Fitting an antibody to the charged and nonpolar surface of CutA

How can one binder satisfy acidic side chains, an arginine and exposed nonpolar groups at the same site? That is the chemical problem posed by the periplasmic divalent cation tolerance protein CutA of Granulibacter bethesdensis. Charges need partners when they lose contact with water, while aromatic and aliphatic groups favor close nonpolar neighbors. Every structure here is computed, and the verdicts on binding come from evaluating those models, not from measurement.

Target sequence: MTEEKPVVVYATCADEEEARRIGRALIEACLAACVNMRPHTAIYRWNGQIEEGAEFGLLIKTTASQQEAAMALIRQMHSYELPGILCLHVAGGDPAYLQWICDNAGGQR

Starting antibody Fv: VH: QVQLQESGPGLVKPSQTLSLTCTVSAYSITSREGWNWIRQHPGKGLEWIGYIKYDGSANYNPSLKSRVTISRDTSKNQFSLKLSSVTAADTAVYYCAREGKGRRFASWGQGTTLTVSS VL: DIQMTQSPSSLSASVGDRVTITCRASQNIYDIVAWYQQKPGKVPKPLIYSASRLESGVPSRFSGSGSGTDFTLTISSLQPEDVATYFCHQGFGNTRTFGAGTKLELK

This is the structural model for those sequences.
Amino acid sequence: MTEEKPVVVYATCADEEEARRIGRALIEACLAACVNMRPHTAIYRWNGQIEEGAEFGLLIKTTASQQEAAMALIRQMHSYELPGILCLHVAGGDPAYLQWICDNAGGQR
Amino acid sequence: QVQLQESGPGLVKPSQTLSLTCTVSAYSITSREGWNWIRQHPGKGLEWIGYIKYDGSANYNPSLKSRVTISRDTSKNQFSLKLSSVTAADTAVYYCAREGKGRRFASWGQGTTLTVSS
Amino acid sequence: DIQMTQSPSSLSASVGDRVTITCRASQNIYDIVAWYQQKPGKVPKPLIYSASRLESGVPSRFSGSGSGTDFTLTISSLQPEDVATYFCHQGFGNTRTFGAGTKLELK
């Protein structure tokens, strides 16, 4: 079959403004079909200290062929020098929705 | 709150290595933000030199890359600039700066003048 | 290598005038643009980040606009204290680039 497989890129942003800016850029560049934005609290260890803070998460619905370009744009726009960026495997989903992602993530459908 | 302070020799002879240190207070240089050196030649505009990241790696202005090293001492919360083989063209005010949201330089040191003269 | 072409290099205007300063990037940098004000003998002061976001404490007569390659700083009604040199700056990717600056003077 095709190499167009849906994936989810997950990224964390410092705040809502950053998440919105990066999310819009991904959609405008045709590197994602959809971006979901959600607030969360992060707890993590950094330089030997446990830190806690509010952030915004991005769930970026895109394709395997677009994922590297999407992650590169996030890195280039992000305020953090080590942004949280993960690519998540999509084990399955509603076929119509999966097709919609593949149809809408890319400039050359 | 966050304060940055440049220190260095003020005067350096041609062909030597310029060495400057930025001391940061009230904020950790191991944050997820970039730590920058910027210079301004007399009567001229601003020129970005480079930045150092949380992991100690650095990115440099391509026009200066062959002569520049930026390093850090996390135990002193300091980062430093070395510029080798200096000439009179390297005479400038040197600033250190913290990068914030939108990648803008949110916090600046007061600047230190460095003169390259025989 | 991303270049920022700032214009004009100098500008004279009267109190109350609308002042516009532009920057053009050599490639798409999305909205990763900041603007700085520098008065003689002083450290540059951030005014605008992310192309249009006003820094805290900056008067509302300052505004920024643009995305992609073309960016504008506007002072809606010039005040005497706005006499300064203005710089644009890009932060896209792994490099940073300043425009050459615009010296703003009163007529």

Numbering runs sequentially along each chain, without an antibody numbering scheme. Binder residues are marked VH or VL, and unmarked residues belong to the target. The site combines helical residues, including Glu17, Arg21, Leu73 and Met77, with Trp46 on a strand and a loop running through Glu81. Each variant is built on and compared with the template, the best design so far.

Problem. What does VH Ser28→Thr, in CDR-H1, do to the starting design?

Solution. The modelled interaction gets weaker. The serine has no lasting contact with the target, and the threonine variant cannot be placed reliably, so contacts do not explain the loss. The template stays.

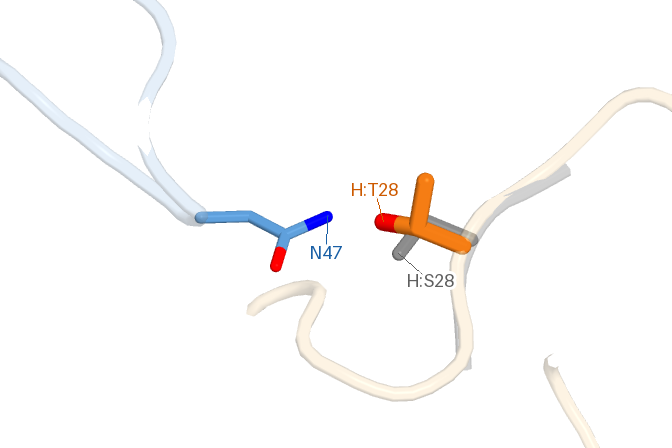
VH Ser28→Thr near target Asn47, with the old side chain gray, the new one orange and target residues blue. The close-ups each come from a single predicted structure, whose polar contacts are dashed; the description keeps to bonds found in a majority of the models.

Problem. How does VH Ser28→Gly fare at the same position?

Solution. It too is predicted to weaken binding, and its pose is uncertain. Since both adding a methyl group and removing the side chain cost something, serine may help shape the loop. It is retained.

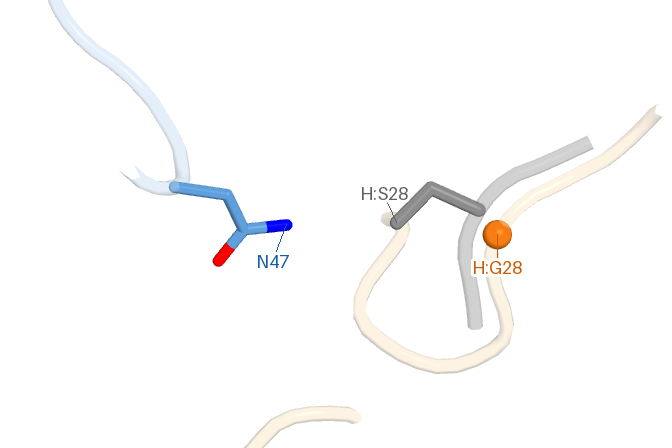
VH Ser28→Gly near target Asn47.

Problem. What follows from VL Asp31→Ser + Ile32→Asn + Arg53→Lys, in CDR-L1 and CDR-L2?

Solution. Predicted binding weakens, and the variant is dropped. In the template, VL Asp31 forms a salt bridge with Arg21, VL Ile32 rests against Met77, and VL Arg53 pairs with Glu17. Removing a complementary charge or a nonpolar contact could hurt, but without a dependable pose the effects cannot be separated.

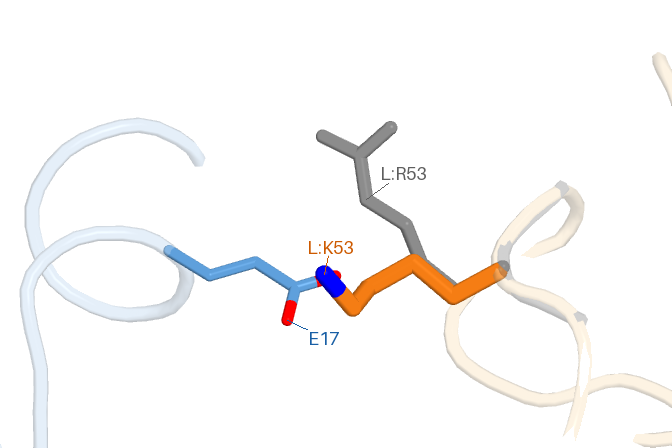
VL Arg53→Lys with target Glu17, overlaid on the template's pose.

Problem. What is the effect of VH Arg32→His + Gly34→His, in CDR-H1, + VL Ser50→Glu, in CDR-L2?

Solution. The modelled interaction weakens, with no trustworthy pose, so the template stands. VH Arg32 normally hydrogen-bonds to Tyr44, lies against Trp46 and Tyr80, and forms a salt bridge with Glu55. Shorter, mostly neutral histidine is unlikely to do all that. However, the variant also adds bulk where VH Gly34 grazes Glu81 and replaces VL Ser50, a hydrogen-bond partner of Arg21, leaving the cause open.

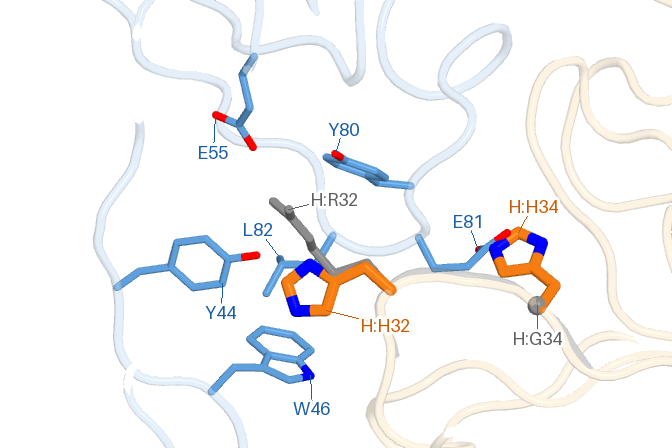
VH Arg32→His + Gly34→His with target Tyr44, Trp46, Glu55, Tyr80 and Glu81, overlaid on the template's pose.

Problem. How does VH Tyr51→Lys, in CDR-H2, compare with the template?

Solution. This substitution is predicted to strengthen binding. The tyrosine lies against Glu81 and hydrogen-bonds to it, whereas lysine forms a salt bridge. A positive charge plausibly suits this spot because the binder's own acidic VH Glu99 also sits near Glu81. The variant becomes the template.

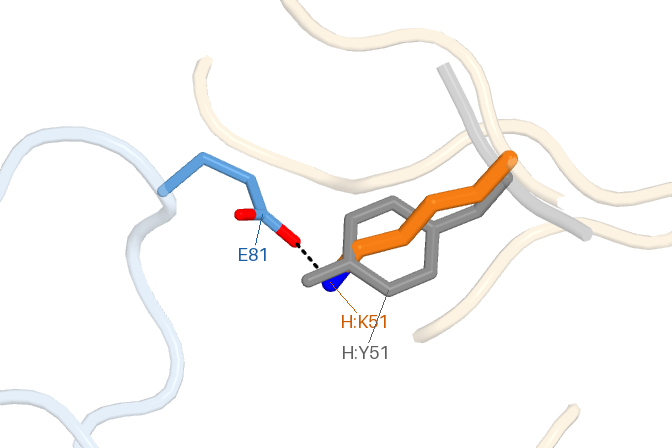
VH Tyr51→Lys with target Glu81.

Problem. What does VH Tyr54→Lys do in the same loop?

Solution. The modelled interaction gets much weaker. This tyrosine contacts Trp46 and Leu82 as well as Glu81. The variant's pose is unresolved, but a charged amine probably suits these largely nonpolar surroundings poorly, despite the nearby acid. Tyrosine stays.

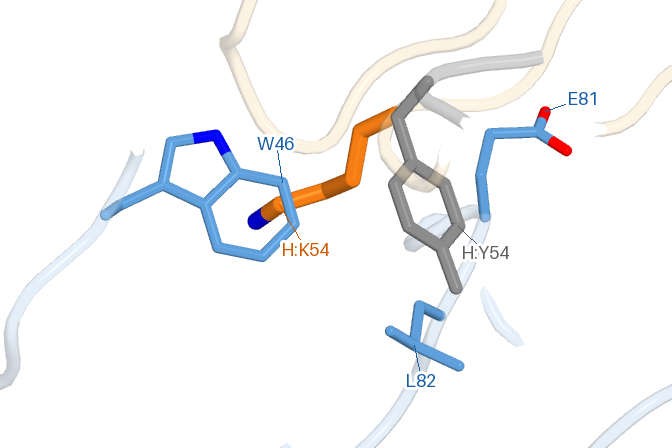
VH Tyr54→Lys with target Trp46, Glu81 and Leu82.

Problem. What results from VH Gly34→His + Glu99→Asp + VL Phe92→Trp, spanning CDR-H1, CDR-H3 and CDR-L3?

Solution. Predicted binding falls sharply, and the variant is discarded. VH Gly34 and VH Glu99 both lie near Glu81, and aspartate keeps the like charge there. VL Phe92 sits against Leu73 and Gln76. The larger histidine or tryptophan might crowd the interface, though no reliable pose shows this.

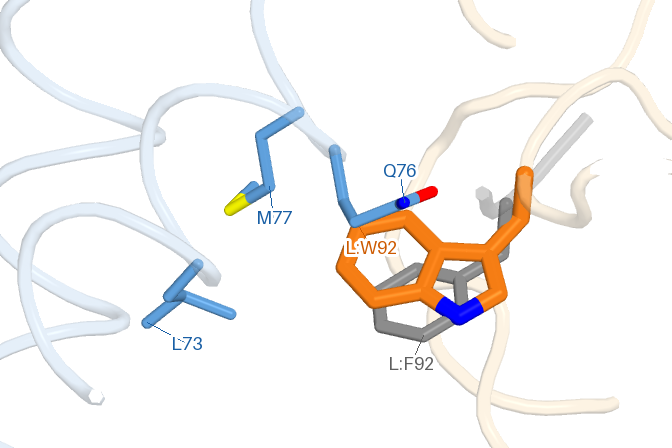
VL Phe92→Trp with target Leu73, Gln76 and Met77.

Problem. What about VH Tyr54→Phe + VL Phe92→Val?

Solution. Together they are predicted to weaken binding. Phenylalanine keeps a ring to offer Trp46 and Leu82, shedding only the hydroxyl, while valine offers Leu73 and Gln76 much less surface. Lost packing at VL position 92 is a reasonable guess, but the pose is doubtful and neither substitution is isolated. The template remains.

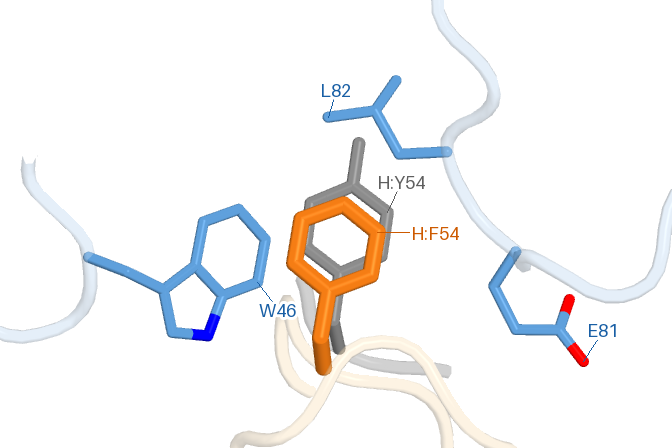
VH Tyr54→Phe with target Trp46, Glu81 and Leu82.

Problem. How does VH Thr30→Ser + Tyr54→Leu + VL Tyr30→Trp perform?

Solution. The modelled interaction is weaker, so none is kept. In the template, VH Thr30 of CDR-H1 hydrogen-bonds with Trp46 and Asn47, VH Tyr54 covers Trp46 and Leu82, and VL Tyr30 of CDR-L1 fits against Ala25, Leu73 and Met77. Each replacement preserves broad chemical character but alters shape, which may matter, although the model settles on no clear arrangement.

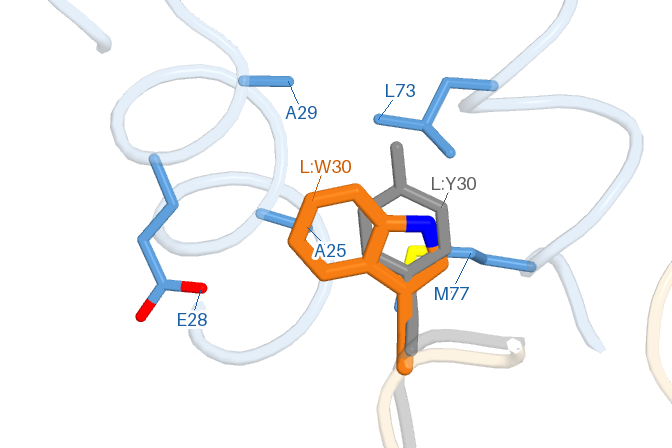
VL Tyr30→Trp with target Ala25, Leu73 and Met77.

Problem. What happens with VH Glu33→Tyr + VL Ile32→Arg, in CDR-H1 and CDR-L1?

Solution. The modelled interaction gets much stronger, making this the new template. The glutamate only brushes Glu81, an acid like itself, whereas tyrosine lies against Ser79 and Tyr80. Arginine preserves the isoleucine's contact with Met77, hydrogen-bonds to that residue's backbone and adds a salt bridge with Glu18.

Elsewhere, VH Gly102 and VL Ser50 gain backbone hydrogen bonds with Ser79 and Arg21, respectively, and VH Lys101 settles against Asp15, while VL Arg53 loses its salt bridge with Glu17. Better charge matching and added packing probably both help, but the credit belongs to the pair.

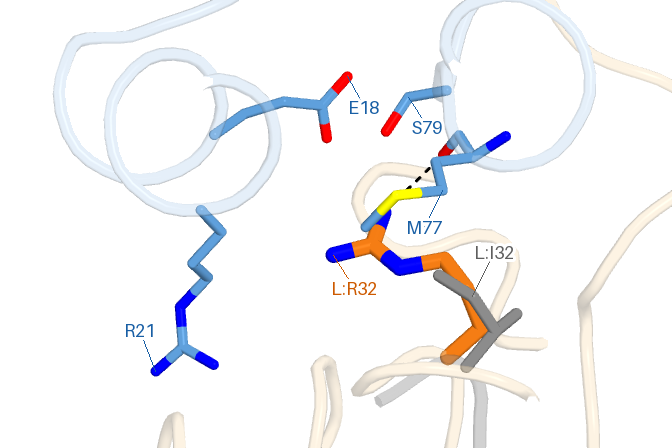
VL Ile32→Arg with target Glu18, Arg21, Met77 and Ser79.

Problem. How does the design respond to VH Lys51→Met + Glu99→Tyr + VL Tyr30→Lys?

Solution. A large loss of binding is predicted, with no credible pose, and the template is unchanged. Methionine cannot keep the salt bridge to Glu81, and lysine brings charge to the nonpolar patch of Ala25, Leu73 and Met77. Any benefit from removing the acidic VH Glu99 near Glu81 is hidden in the combination.

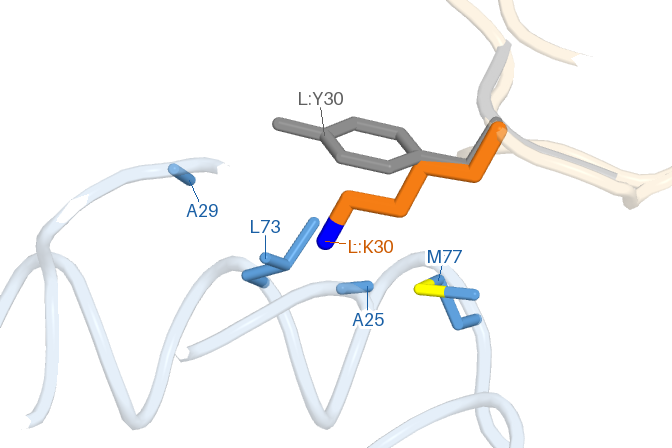
VL Tyr30→Lys with target Ala25, Leu73 and Met77, overlaid on the template's pose.

Problem. What comes of VH Arg32→Leu + Tyr54→Leu + VL Asp31→Tyr?

Solution. Modelled binding is far weaker, and the variant is set aside. Its placement is unclear, but leucine cannot reproduce VH Arg32's salt bridge with Glu55 or its hydrogen bonds to Tyr44 and Tyr80. Tyrosine likewise cannot replace VL Asp31's charge pairing with Arg21. These losses may matter more than the ring removed beside Trp46.

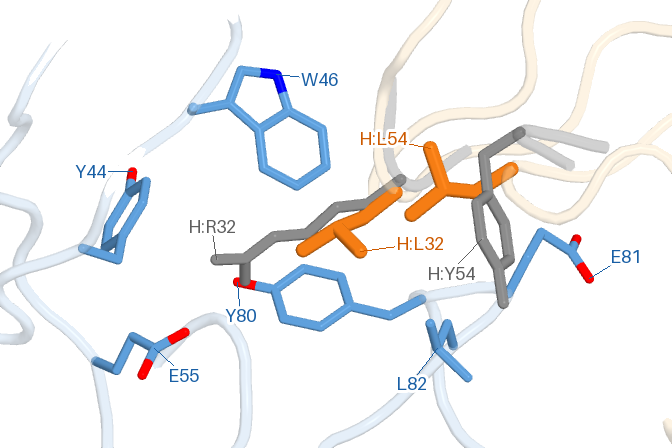
VH Arg32→Leu + Tyr54→Leu with target Tyr44, Trp46, Glu55, Tyr80 and Leu82.

Problem. What is the result of VH Thr30→Tyr + VL Val33→Leu + Arg53→Ser?

Solution. The combination is predicted to strengthen binding and becomes the template. VH Tyr30 gives up the threonine's hydrogen bonds with Asn47, keeps the backbone hydrogen bond with Trp46, and lies against both residues. VL position 33, in CDR-L1, makes no persistent target contact before or after.

VL Arg53, by now paired with Asp15 and resting on Glu17 and Arg21, yields to a serine that hydrogen-bonds to the latter two. The framework residue VL Tyr49 also gains packing and a hydrogen bond with Glu17, although VL Arg32 now sits near the like-charged Arg21. A small hydroxyl side chain may suit neighbors of opposite charge, but its share of the gain is unknown.

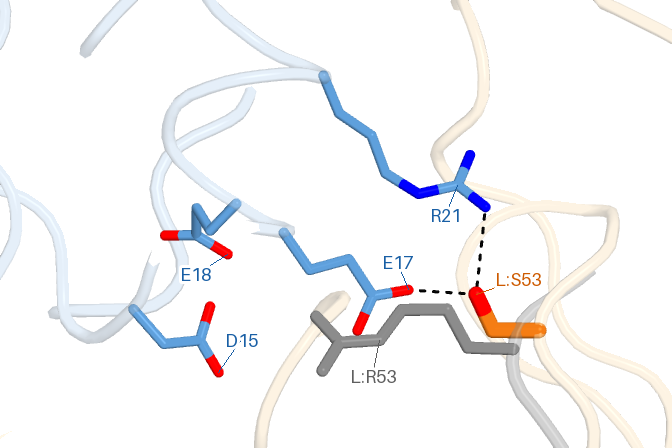
VL Arg53→Ser with target Asp15, Glu17, Glu18 and Arg21.

Problem. How does VL Tyr30→Arg + Ser53→Gly fare?

Solution. The modelled interaction becomes much weaker. Arginine still reaches Leu73 and Met77 but loses Ala25, and it places a charge on a nonpolar patch. Glycine has no hydroxyl for Glu17 and Arg21 and scarcely meets them. Either change could contribute, and neither is kept.

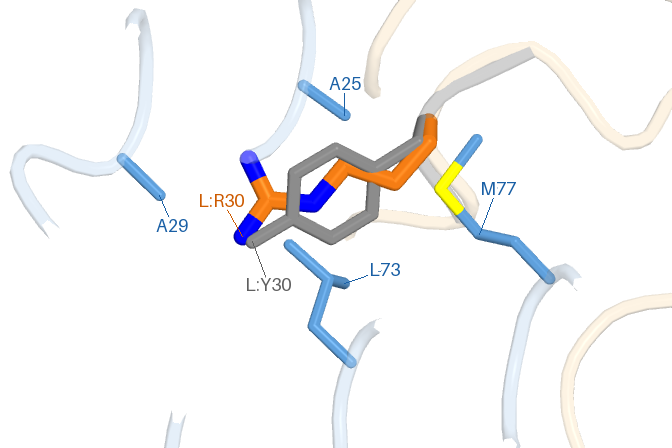
VL Tyr30→Arg with target Ala25, Leu73 and Met77.

Problem. What do VH Tyr30→Pro + Lys53→Leu + VL Gly93→Ile do together?

Solution. They are predicted to weaken binding greatly, so the template holds. Proline makes backbone hydrogen bonds with Trp46 and Asn47 but loses the packing on Trp46. In CDR-H2, leucine hardly reaches Glu81, which the lysine lies against. In CDR-L3, isoleucine loses the glycine's main-chain hydrogen bond with Gln76, perhaps because a branched residue forces a different loop shape. VH Arg103 also slips off Met77. The damage cannot be assigned to one substitution.

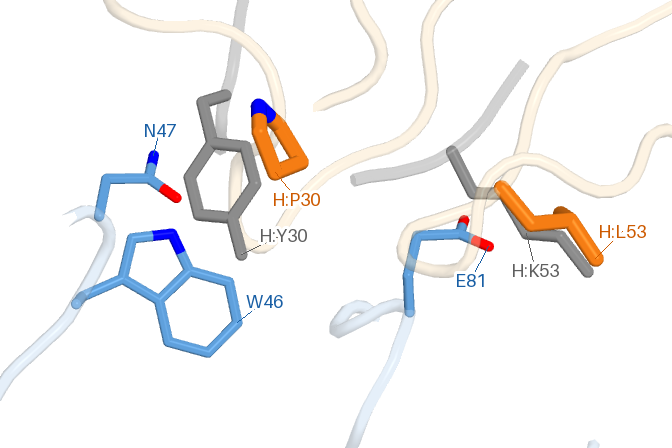
VH Tyr30→Pro + Lys53→Leu with target Trp46, Asn47 and Glu81.

Problem. What does VH Tyr54→Val do alone?

Solution. Predicted binding is about the same. Valine keeps contact with Trp46 but not Glu81 or Leu82, and VL Tyr49 loses its packing on Glu17. Set beside the lysine result, this suggests that the position needs nonpolar contact with Trp46 more than a ring. With no gain, the template stays.

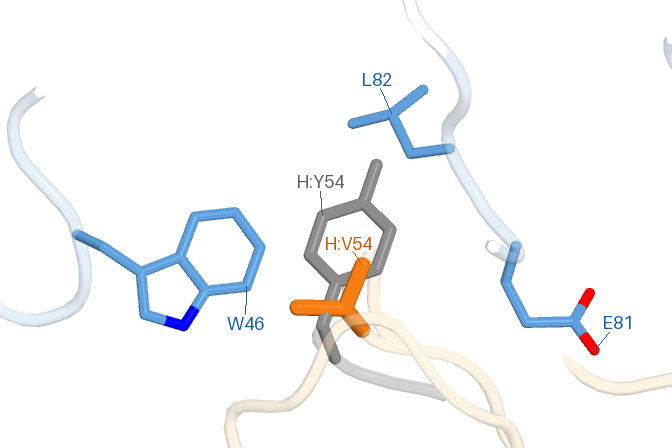
VH Tyr54→Val with target Trp46, Glu81 and Leu82.

Problem. What is the effect of VL Tyr49→His, in the framework?

Solution. The modelled interaction is essentially unchanged. Histidine makes only glancing contact with Glu17, losing the tyrosine's hydrogen bond and packing. VH Lys101 gains packing on Glu17, which may compensate. Tyrosine is retained.

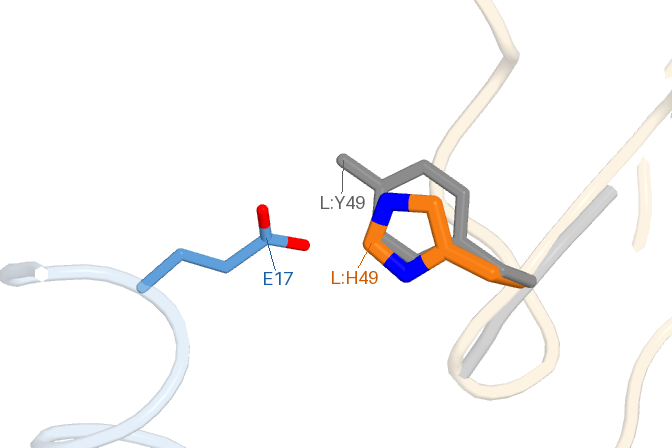
VL Tyr49→His with target Glu17.

Problem. What happens when VH Tyr54→Val + VL Tyr49→His are combined?

Solution. Predicted binding again holds level. Valine touches only Trp46, and histidine just skims Glu17. The contacts surrendered appear dispensable even together, and the template is kept.

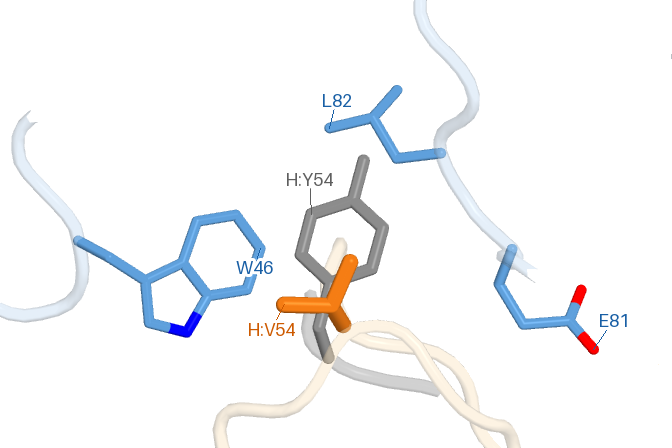
VH Tyr54→Val with target Trp46, Glu81 and Leu82.

The best design carries VH Thr30→Tyr + Glu33→Tyr + Tyr51→Lys and VL Ile32→Arg + Val33→Leu + Arg53→Ser. It has a confidently modelled interface and is predicted to bind much more strongly than the starting design.

Final sequence: VH: QVQLQESGPGLVKPSQTLSLTCTVSAYSIYSRYGWNWIRQHPGKGLEWIGKIKYDGSANYNPSLKSRVTISRDTSKNQFSLKLSSVTAADTAVYYCAREGKGRRFASWGQGTTLTVSS VL: DIQMTQSPSSLSASVGDRVTITCRASQNIYDRLAWYQQKPGKVPKPLIYSASSLESGVPSRFSGSGSGTDFTLTISSLQPEDVATYFCHQGFGNTRTFGAGTKLELK

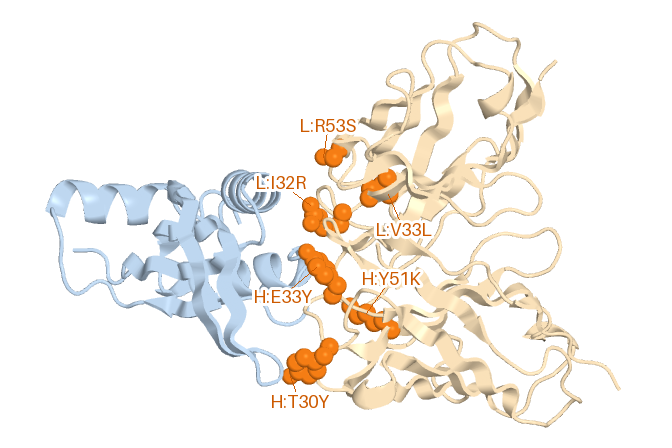
The whole final complex, with the target pale blue, the binder pale orange and side chains that differ from the start as orange spheres.

What does this target want? The predictions favor charges matched residue by residue. Lysine at VH 51 pairs with Glu81, the one gain traced to a single substitution. Arginine at VH 32 pairs with Glu55 amid Tyr44, Trp46 and Tyr80, arginine at VL 32 reaches Glu18 across Met77, and aspartate at VL 31 meets Arg21. VH Lys101, pairing with Asp15 and Glu17, and VH Arg103, bonding to the backbone of Arg75, Gln76 and His78, also carry the interface, though neither is varied.

Around these charges, the models favor aromatic packing: VH Tyr30 on Trp46 and Asn47, VH Tyr33 on Ser79 and Tyr80, and VL Tyr30 and VL Phe92 on Leu73 and Met77. They also favor serine at VL 53 beside Glu17 and Arg21, and glycine at VL 93 beside Gln76. These preferences rest on combined substitutions. VH 54 accepts tyrosine or valine, and VL 49 tyrosine or histidine.

The predictions argue against lysine at VH 54 and against threonine or glycine at VH 28. Less directly, they discourage positive charge at VL 30, bulk at VH 34, and giving up the salt bridges to Arg21, Glu55 and Glu81.